A binder for this site on the DUF3791 domain-containing protein of Clostridium tagluense had to satisfy two kinds of chemistry at once. The largely helical surface placed carboxylates, which are costly to strip of water, beside aromatic and aliphatic side chains, which favor burial. All structures and outcomes here came from computation, and no affinity was measured.

Target sequence (possibly one domain of the protein): MEDRQYFLIWCIEAVKRIKGISGSRVYNKLKECDCLKFIIDNYEVIHSESEEYIVEDIVEFCKNRGVLFK

Starting nanobody: EVQLVESGGGLVQPGGSLRLSCAASGGTSSSNSMGWFRQAPGKEREFVAAIHWDRGRTAYADSVKGRFTISADNSKNTAYLQMNSLKPEDTAVYYCAKGVSFLFDDWGQGTLVTVSS

In silico complex, binder last:
Amino acid sequence: MEDRQYFLIWCIEAVKRIKGISGSRVYNKLKECDCLKFIIDNYEVIHSESEEYIVEDIVEFCKNRGVLFK
Amino acid sequence: EVQLVESGGGLVQPGGSLRLSCAASGGTSSSNSMGWFRQAPGKEREFVAAIHWDRGRTAYADSVKGRFTISADNSKNTAYLQMNSLKPEDTAVYYCAKGVSFLFDDWGQGTLVTVSS
């Protein structure tokens, strides 16, 4: 199991907690805007940020691609 | 369509300095971060530095901390990488990237930096 894969799972859980939506909805939204790939590809940059910053980064990236977390 | 143009690469002696520039043009109004990555021959691309200009956040790879400084001029849609105390292992093609909140999705063509020992 790679650190990047653990980080991706952690990101899904963080968005779930902060946005108050189910994990499957989080996963589907991240998949819709291709964010799962970019979390992995940008792991070296984002993994040491605070939980709040990481969730903000994800939400802002998805919003830029037309995917909203209501 | 976003275009990213890197400049400032070249040949430099160990211990020397270079300043790279990356100018962005096109649909950039939603972008709020820029970064530098590098790829040496036969190696995978690696992160170097990033800046989120709306929030003032920066990040650096451990291998460049204290030697490289990233900065941005948002009015010019330009990021800079000041590289000091250069080492032969810094030799690579340096790529500029831009994106939203350190999730980079647009890339430049690259500029070659050669540090000869």

Residues are numbered sequentially along each chain, without antibody conventions. Every replacement was in the binder, and each mutant was compared with the template, the best design up to that point.

## Mutant 1: three CDR3 positions

F102I/L103Y/D105A was predicted to make the nanobody bind worse. In the template, Phe102 lay against target Val45, Leu103 sat among target Phe38, Asn42, Ile46 and Phe61, and Asp105 paired with target Arg65. The mutant could not be placed reliably, and no single replacement could be blamed.

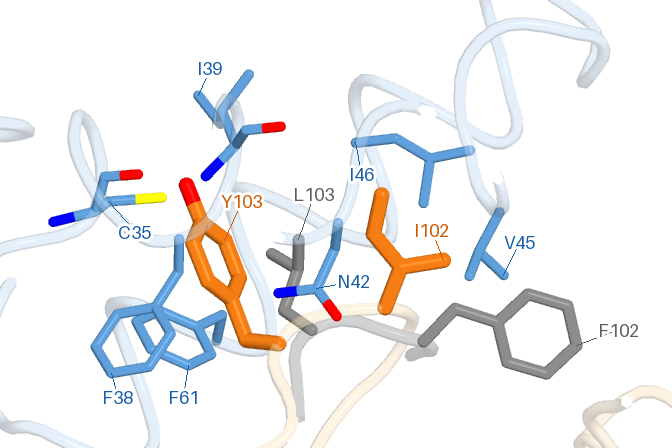
L103Y and F102I, overlaid on the earlier pose near target Phe38, Val45, Ile46 and Phe61, with old side chains gray, new ones orange and target residues blue. Each close-up shows one of several predicted models, with close polar atoms joined by dashes; some don't hold up in repeat predictions, and the text doesn't count them.

## Mutant 2: polar residues of CDR1 and CDR2

N32Q/R55Q/R57H was a computed setback. Asn32 had hydrogen-bonded to target Glu60, while Arg55 formed salt bridges with target Glu56 and Glu60, and Arg57 with Glu49 and Asp57. No dependable pose emerged, plausibly because positive charge had been withdrawn from an acidic surface.

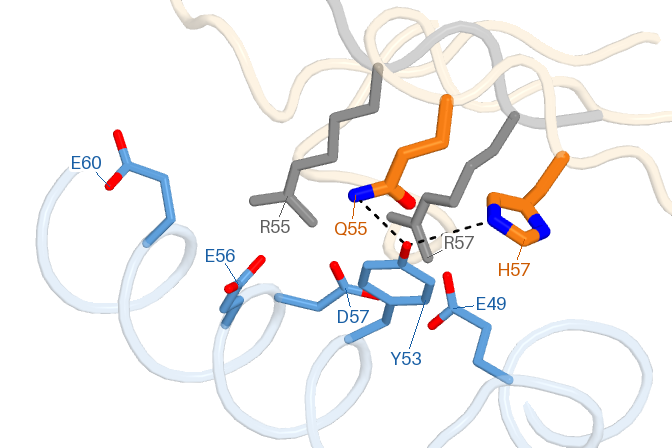
R57H and R55Q beside target Glu49, Tyr53, Glu56, Asp57 and Glu60.

## Mutant 3: leucine to valine

Introduced alone, L103V produced a predicted loss in binding. The mutant's position on the target became uncertain. Valine is shorter than leucine and branches nearer the backbone, so it probably could not fill the space between target Phe38, Ile46 and Phe61.

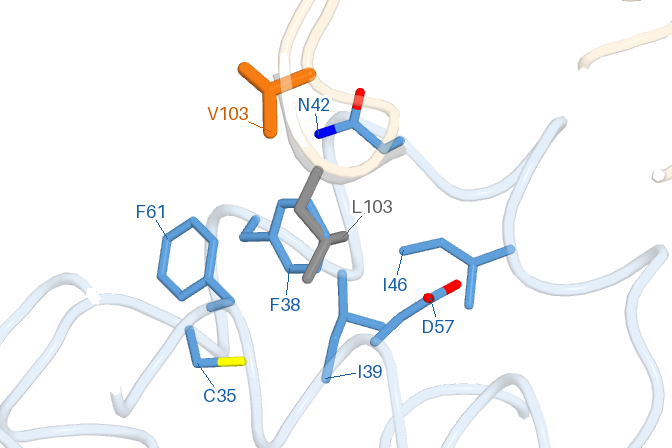
L103V among target Phe38, Asn42, Ile46 and Phe61.

## Mutant 4: the arginines and Ser101

R55Q/R57N/S101I likely made a looser binder, according to the prediction. Neutral amides replaced both CDR2 arginines, and a bulky hydrocarbon replaced the CDR3 serine that had hydrogen-bonded to target Asp57 and Glu60. Either lost charge or crowding could explain why no credible complex was found.

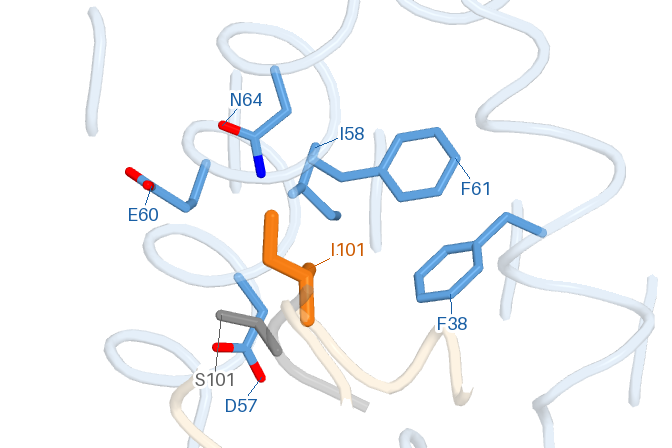
S101I near target Asp57, Glu60 and Phe61.

## Mutant 5: aspartate to alanine

The calculations indicated that D105A favored complex formation. Alanine gave up the salt bridge to target Arg65 but still touched Phe38. The ion pair may not have repaid the cost of holding a carboxylate beside an aromatic ring, on a generally acidic partner. This mutant became the template.

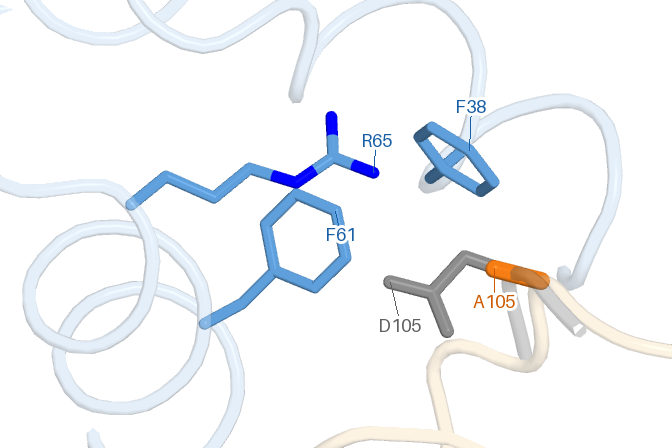
D105A beside target Phe38, Phe61 and Arg65.

## Mutant 6: aromatics in each loop

The S30W/R55Y/L103Y mutant was modelled as much the weaker binder. Large rings replaced a serine hydrogen-bonded to target Asn64, an arginine paired with target Glu56 and the leucine in the hydrophobic patch. With no trustworthy pose, their separate effects remained unknown.

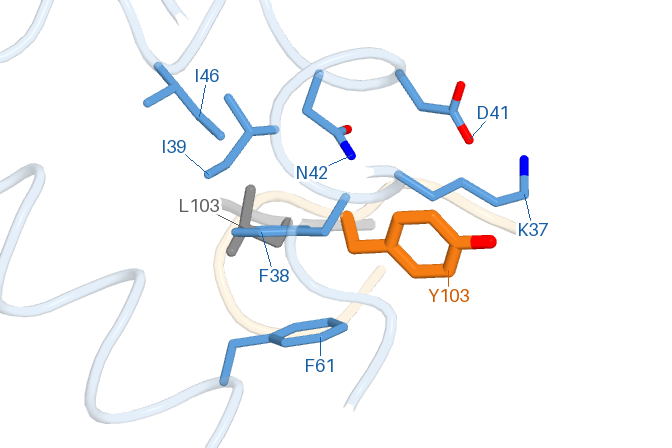
L103Y near target Phe38, Asn42, Ile46 and Phe61.

## Mutant 7: serine to alanine

S101A was predicted to make the nanobody bind better. The hydrogen bonds to target Asp57 and Glu60 disappeared, while the methyl group stayed against Asp57. A small, snug side chain seemed to matter more here than a hydroxyl, which must shed water to make its bonds. Ala101 was carried forward.

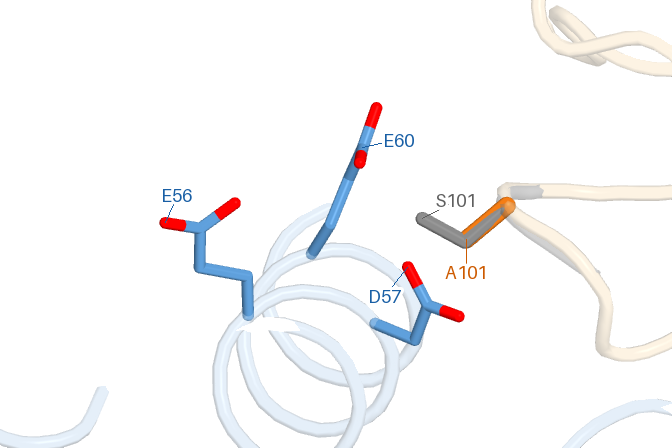
S101A facing target Glu56, Asp57 and Glu60.

## Mutant 8: arginine to tyrosine

R57Y amounted to a large computed setback. Arginine had bridged target Glu49 and Asp57 and rested on Tyr53, whereas tyrosine merely leaned against Glu49. Binder Phe104 also lost touch with target Val45. A neutral ring was apparently no substitute for a cation between carboxylates.

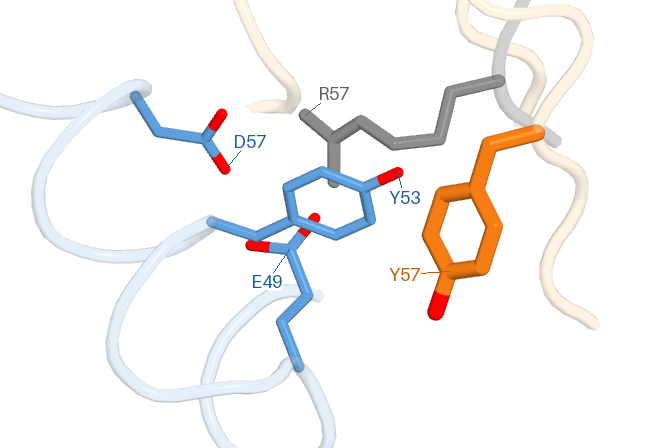
R57Y among target Glu49, Tyr53 and Asp57.

## Mutant 9: positions 57, 100 and 103

R57D/V100W/L103I brought a severe predicted loss in binding. Aspartate reversed the charge facing target Glu49 and Asp57, tryptophan enlarged a valine fitted against target Glu60, Phe61 and Asn64, and isoleucine reshaped position 103. Any of these could have caused the failure to find a convincing pose.

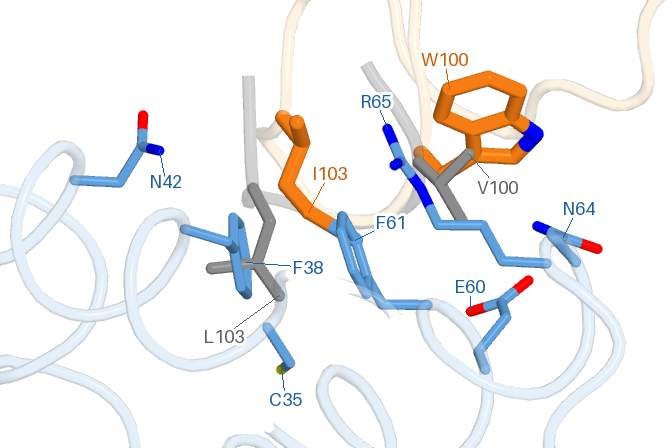
L103I and V100W near target Phe38, Asn42, Glu60, Phe61 and Asn64.

## Mutant 10: alanine to methionine

In the model, A101M made a far looser binder. Methionine reached beyond target Asp57 to Glu56 and Glu60, and binder Leu103 newly touched Asp57, but Asn32 lost its hydrogen bond to Glu60. The added contact probably buried carboxylates without giving them polar partners.

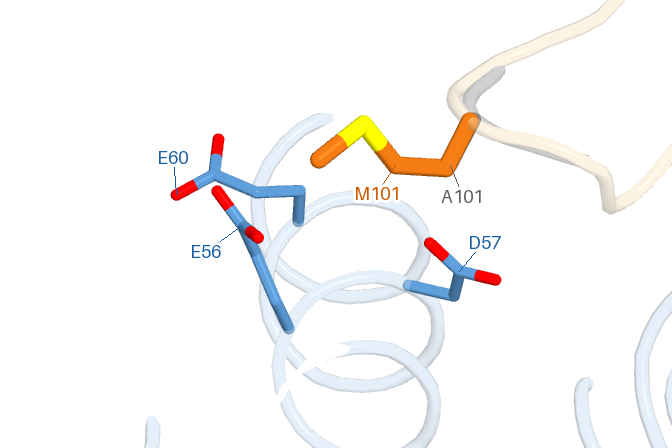
A101M against target Glu56, Asp57 and Glu60.

## Mutant 11: phenylalanine to tyrosine

By calculation, F104Y disfavored complex formation. The backbone hydrogen bond from this CDR3 position to target Asn42 survived, but the ring no longer rested on Asn42 and Val45. Accommodating the hydroxyl may have shifted it.

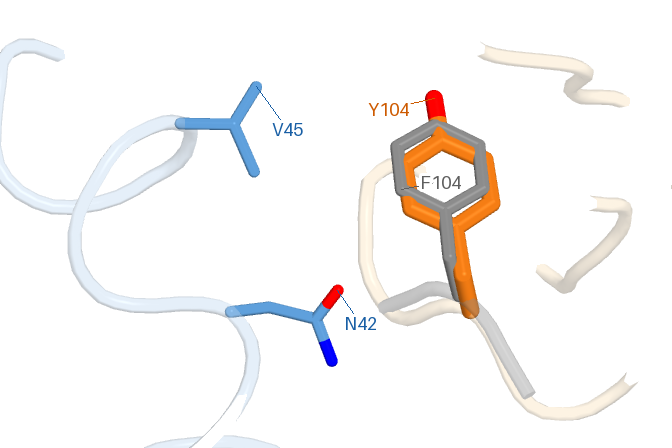
F104Y beside target Asn42 and Val45.

## Mutant 12: positions 30, 50 and 52

The S30T/A50G/H52Y mutant was the stronger predicted binder. Thr30 kept the hydrogen bond to target Asn64 and added one involving the backbone. In CDR2, position 50 made no lasting target contact before or after, and Tyr52 only grazed target Glu56, Asp57 and Glu60, giving up histidine's hydrogen bond to Glu60. Binder Arg57 gained a salt bridge to Glu56. The credit could not be divided, and all three replacements entered the template.

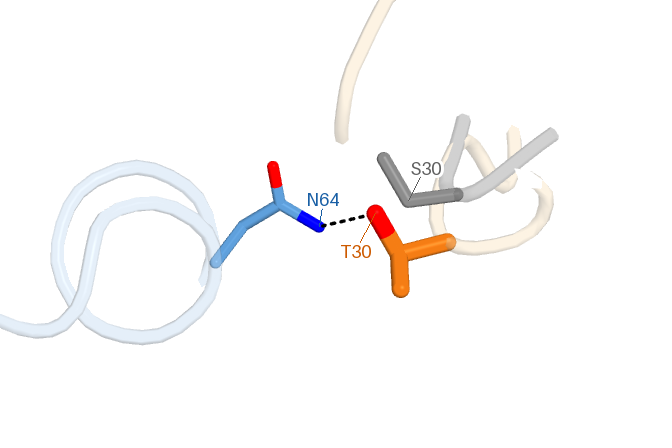
S30T beside target Asn64.

## Mutant 13: positions 30, 32 and 57

T30E/N32H/R57Q was expected to make the nanobody bind far worse. It altered the CDR1 partners of target Asn64 and Glu60 and neutralized the arginine serving Glu49, Glu56 and Asp57. No reliable pose resulted, perhaps because the binder had grown more negative opposite an acidic face.

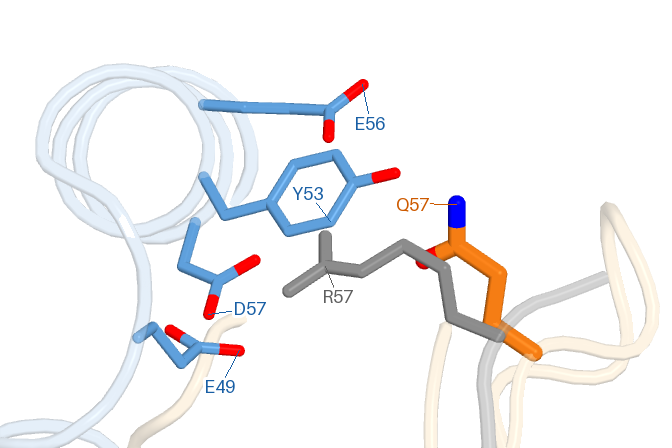
R57Q, overlaid on the earlier pose, near target Glu49, Tyr53, Glu56 and Asp57.

## Mutant 14: longer aliphatic side chains

Y52M/V100L/A101M was a major setback in the predictions. Met52 just brushed target Asp57, Leu100 kept Phe61 and Asn64 but lost Glu60, and Met101 again spread over Glu56, Asp57 and Glu60. Binder Leu103 picked up target Phe38, and binder Glu46 moved away from the like-charged target Glu44, but Thr30 lost its backbone bond and Asn32 its bond to Glu60. The earlier result with A101M alone made it a likely contributor.

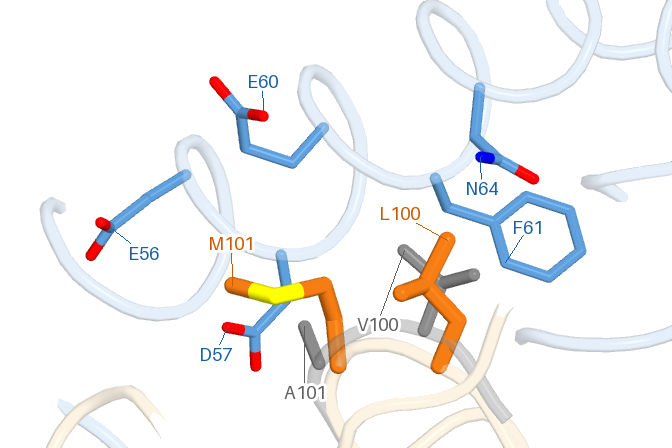
V100L and A101M against target Glu56, Asp57, Glu60, Phe61 and Asn64.

## Mutant 15: consecutive CDR3 residues

F102H/L103F/F104Y produced a large loss in computed binding. The residues covering target Val45, Asn42, Ile46 and Phe61 all became more polar or bulkier, and the complex could not be modelled with confidence. Only F104Y had been tested separately, so the share of the others was unclear.

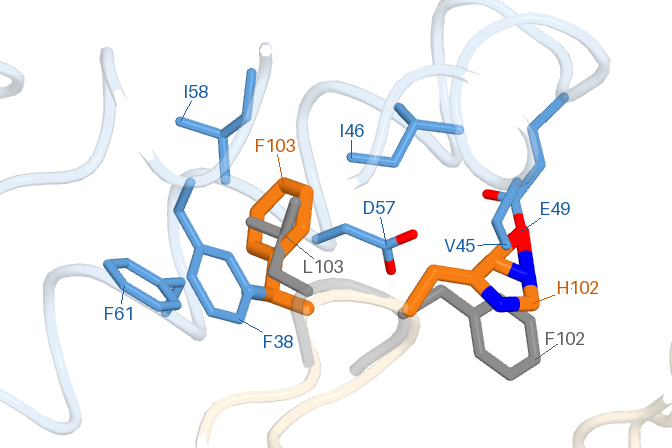
L103F and F102H near target Phe38, Val45, Ile46 and Phe61.

## Mutant 16: phenylalanine to leucine

F104L likely made a much looser binder, as judged by the model. Phe104 had lain against target Asn42 and bonded to it through the backbone, but the leucine mutant had no secure pose. Together with F104Y, this suggested a need for a flat, unsubstituted ring, possibly to support the loop's shape.

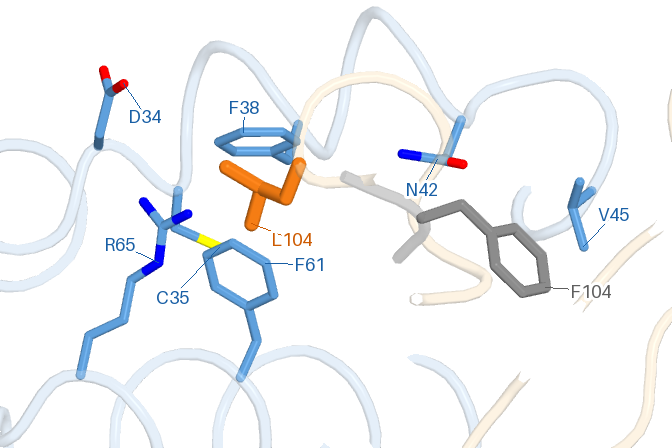
F104L, overlaid on the earlier pose, near target Phe38, Asn42 and Val45.

## Mutant 17: position 57 revisited

Calculated on the current template, R57Y strongly disfavored complex formation. Arginine now paired with target Glu56 as well as Glu49 and Asp57, and this time the tyrosine mutant could not be positioned reliably. The repeat supported the inference that this acidic cluster needed a cation.

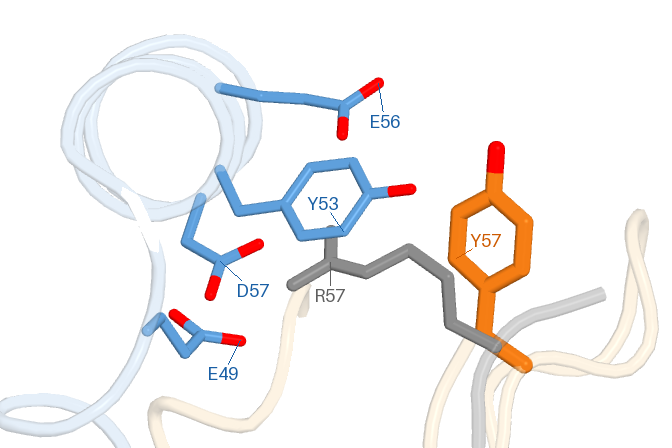
R57Y, overlaid on the earlier pose, among target Glu49, Tyr53, Glu56 and Asp57.

## Mutant 18: alanine to serine

The A105S mutant was predicted to be neither appreciably stronger nor weaker. Serine touched target Phe38 as alanine had, suggesting that either small, uncharged side chain would serve. The template kept Ala105.

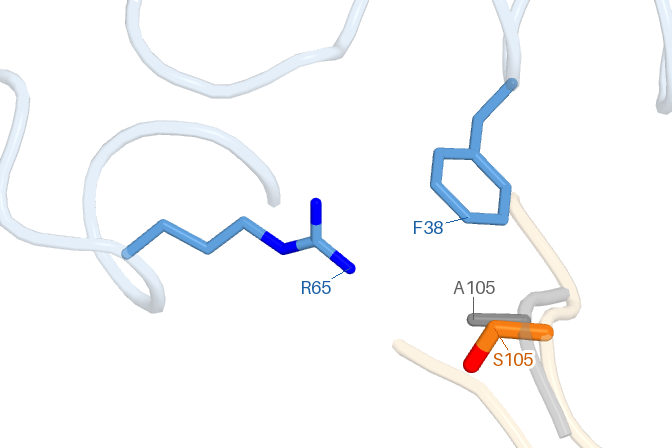
A105S beside target Phe38 and Arg65.

## What the predictions favored

The best design was mutant 12, which differed from the start by S30T/A50G/H52Y/S101A/D105A. It was predicted to bind far better than the starting nanobody, with a confidently modelled interface.

Final sequence: EVQLVESGGGLVQPGGSLRLSCAASGGTSTSNSMGWFRQAPGKEREFVAGIYWDRGRTAYADSVKGRFTISADNSKNTAYLQMNSLKPEDTAVYYCAKGVAFLFADWGQGTLVTVSS

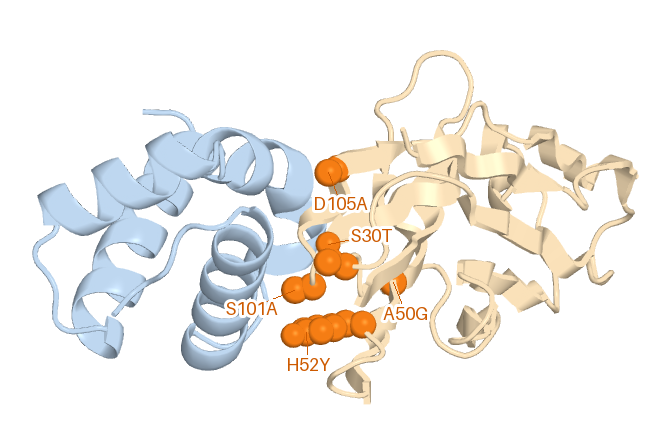
The final complex, with the target pale blue, the binder pale orange and side chains that differ from the start shown as orange spheres.

The predictions favored a positive charge at binder position 57, facing target Glu49, Glu56 and Asp57, together with a closely fitted hydrophobic CDR3. Leu103 suited the patch at target Ile46 and Phe61, and Phe104 the place beside Asn42. Small, uncharged residues did best elsewhere in that loop: alanine at 101, and alanine or serine at 105.

Binder Val100 and Phe102 extended the nonpolar contact, Arg55 paired with target Glu56, and Thr30 and Asn32 hydrogen-bonded to target Asn64 and Glu60, although none of these positions was tested alone. Framework Phe37 and Phe47 also covered target Val45.

The calculations argued against removing the charge at 57, shortening Leu103, exchanging Phe104 for tyrosine or leucine, keeping aspartate at 105, or pushing a long nonpolar side chain from 101 into the target's carboxylates.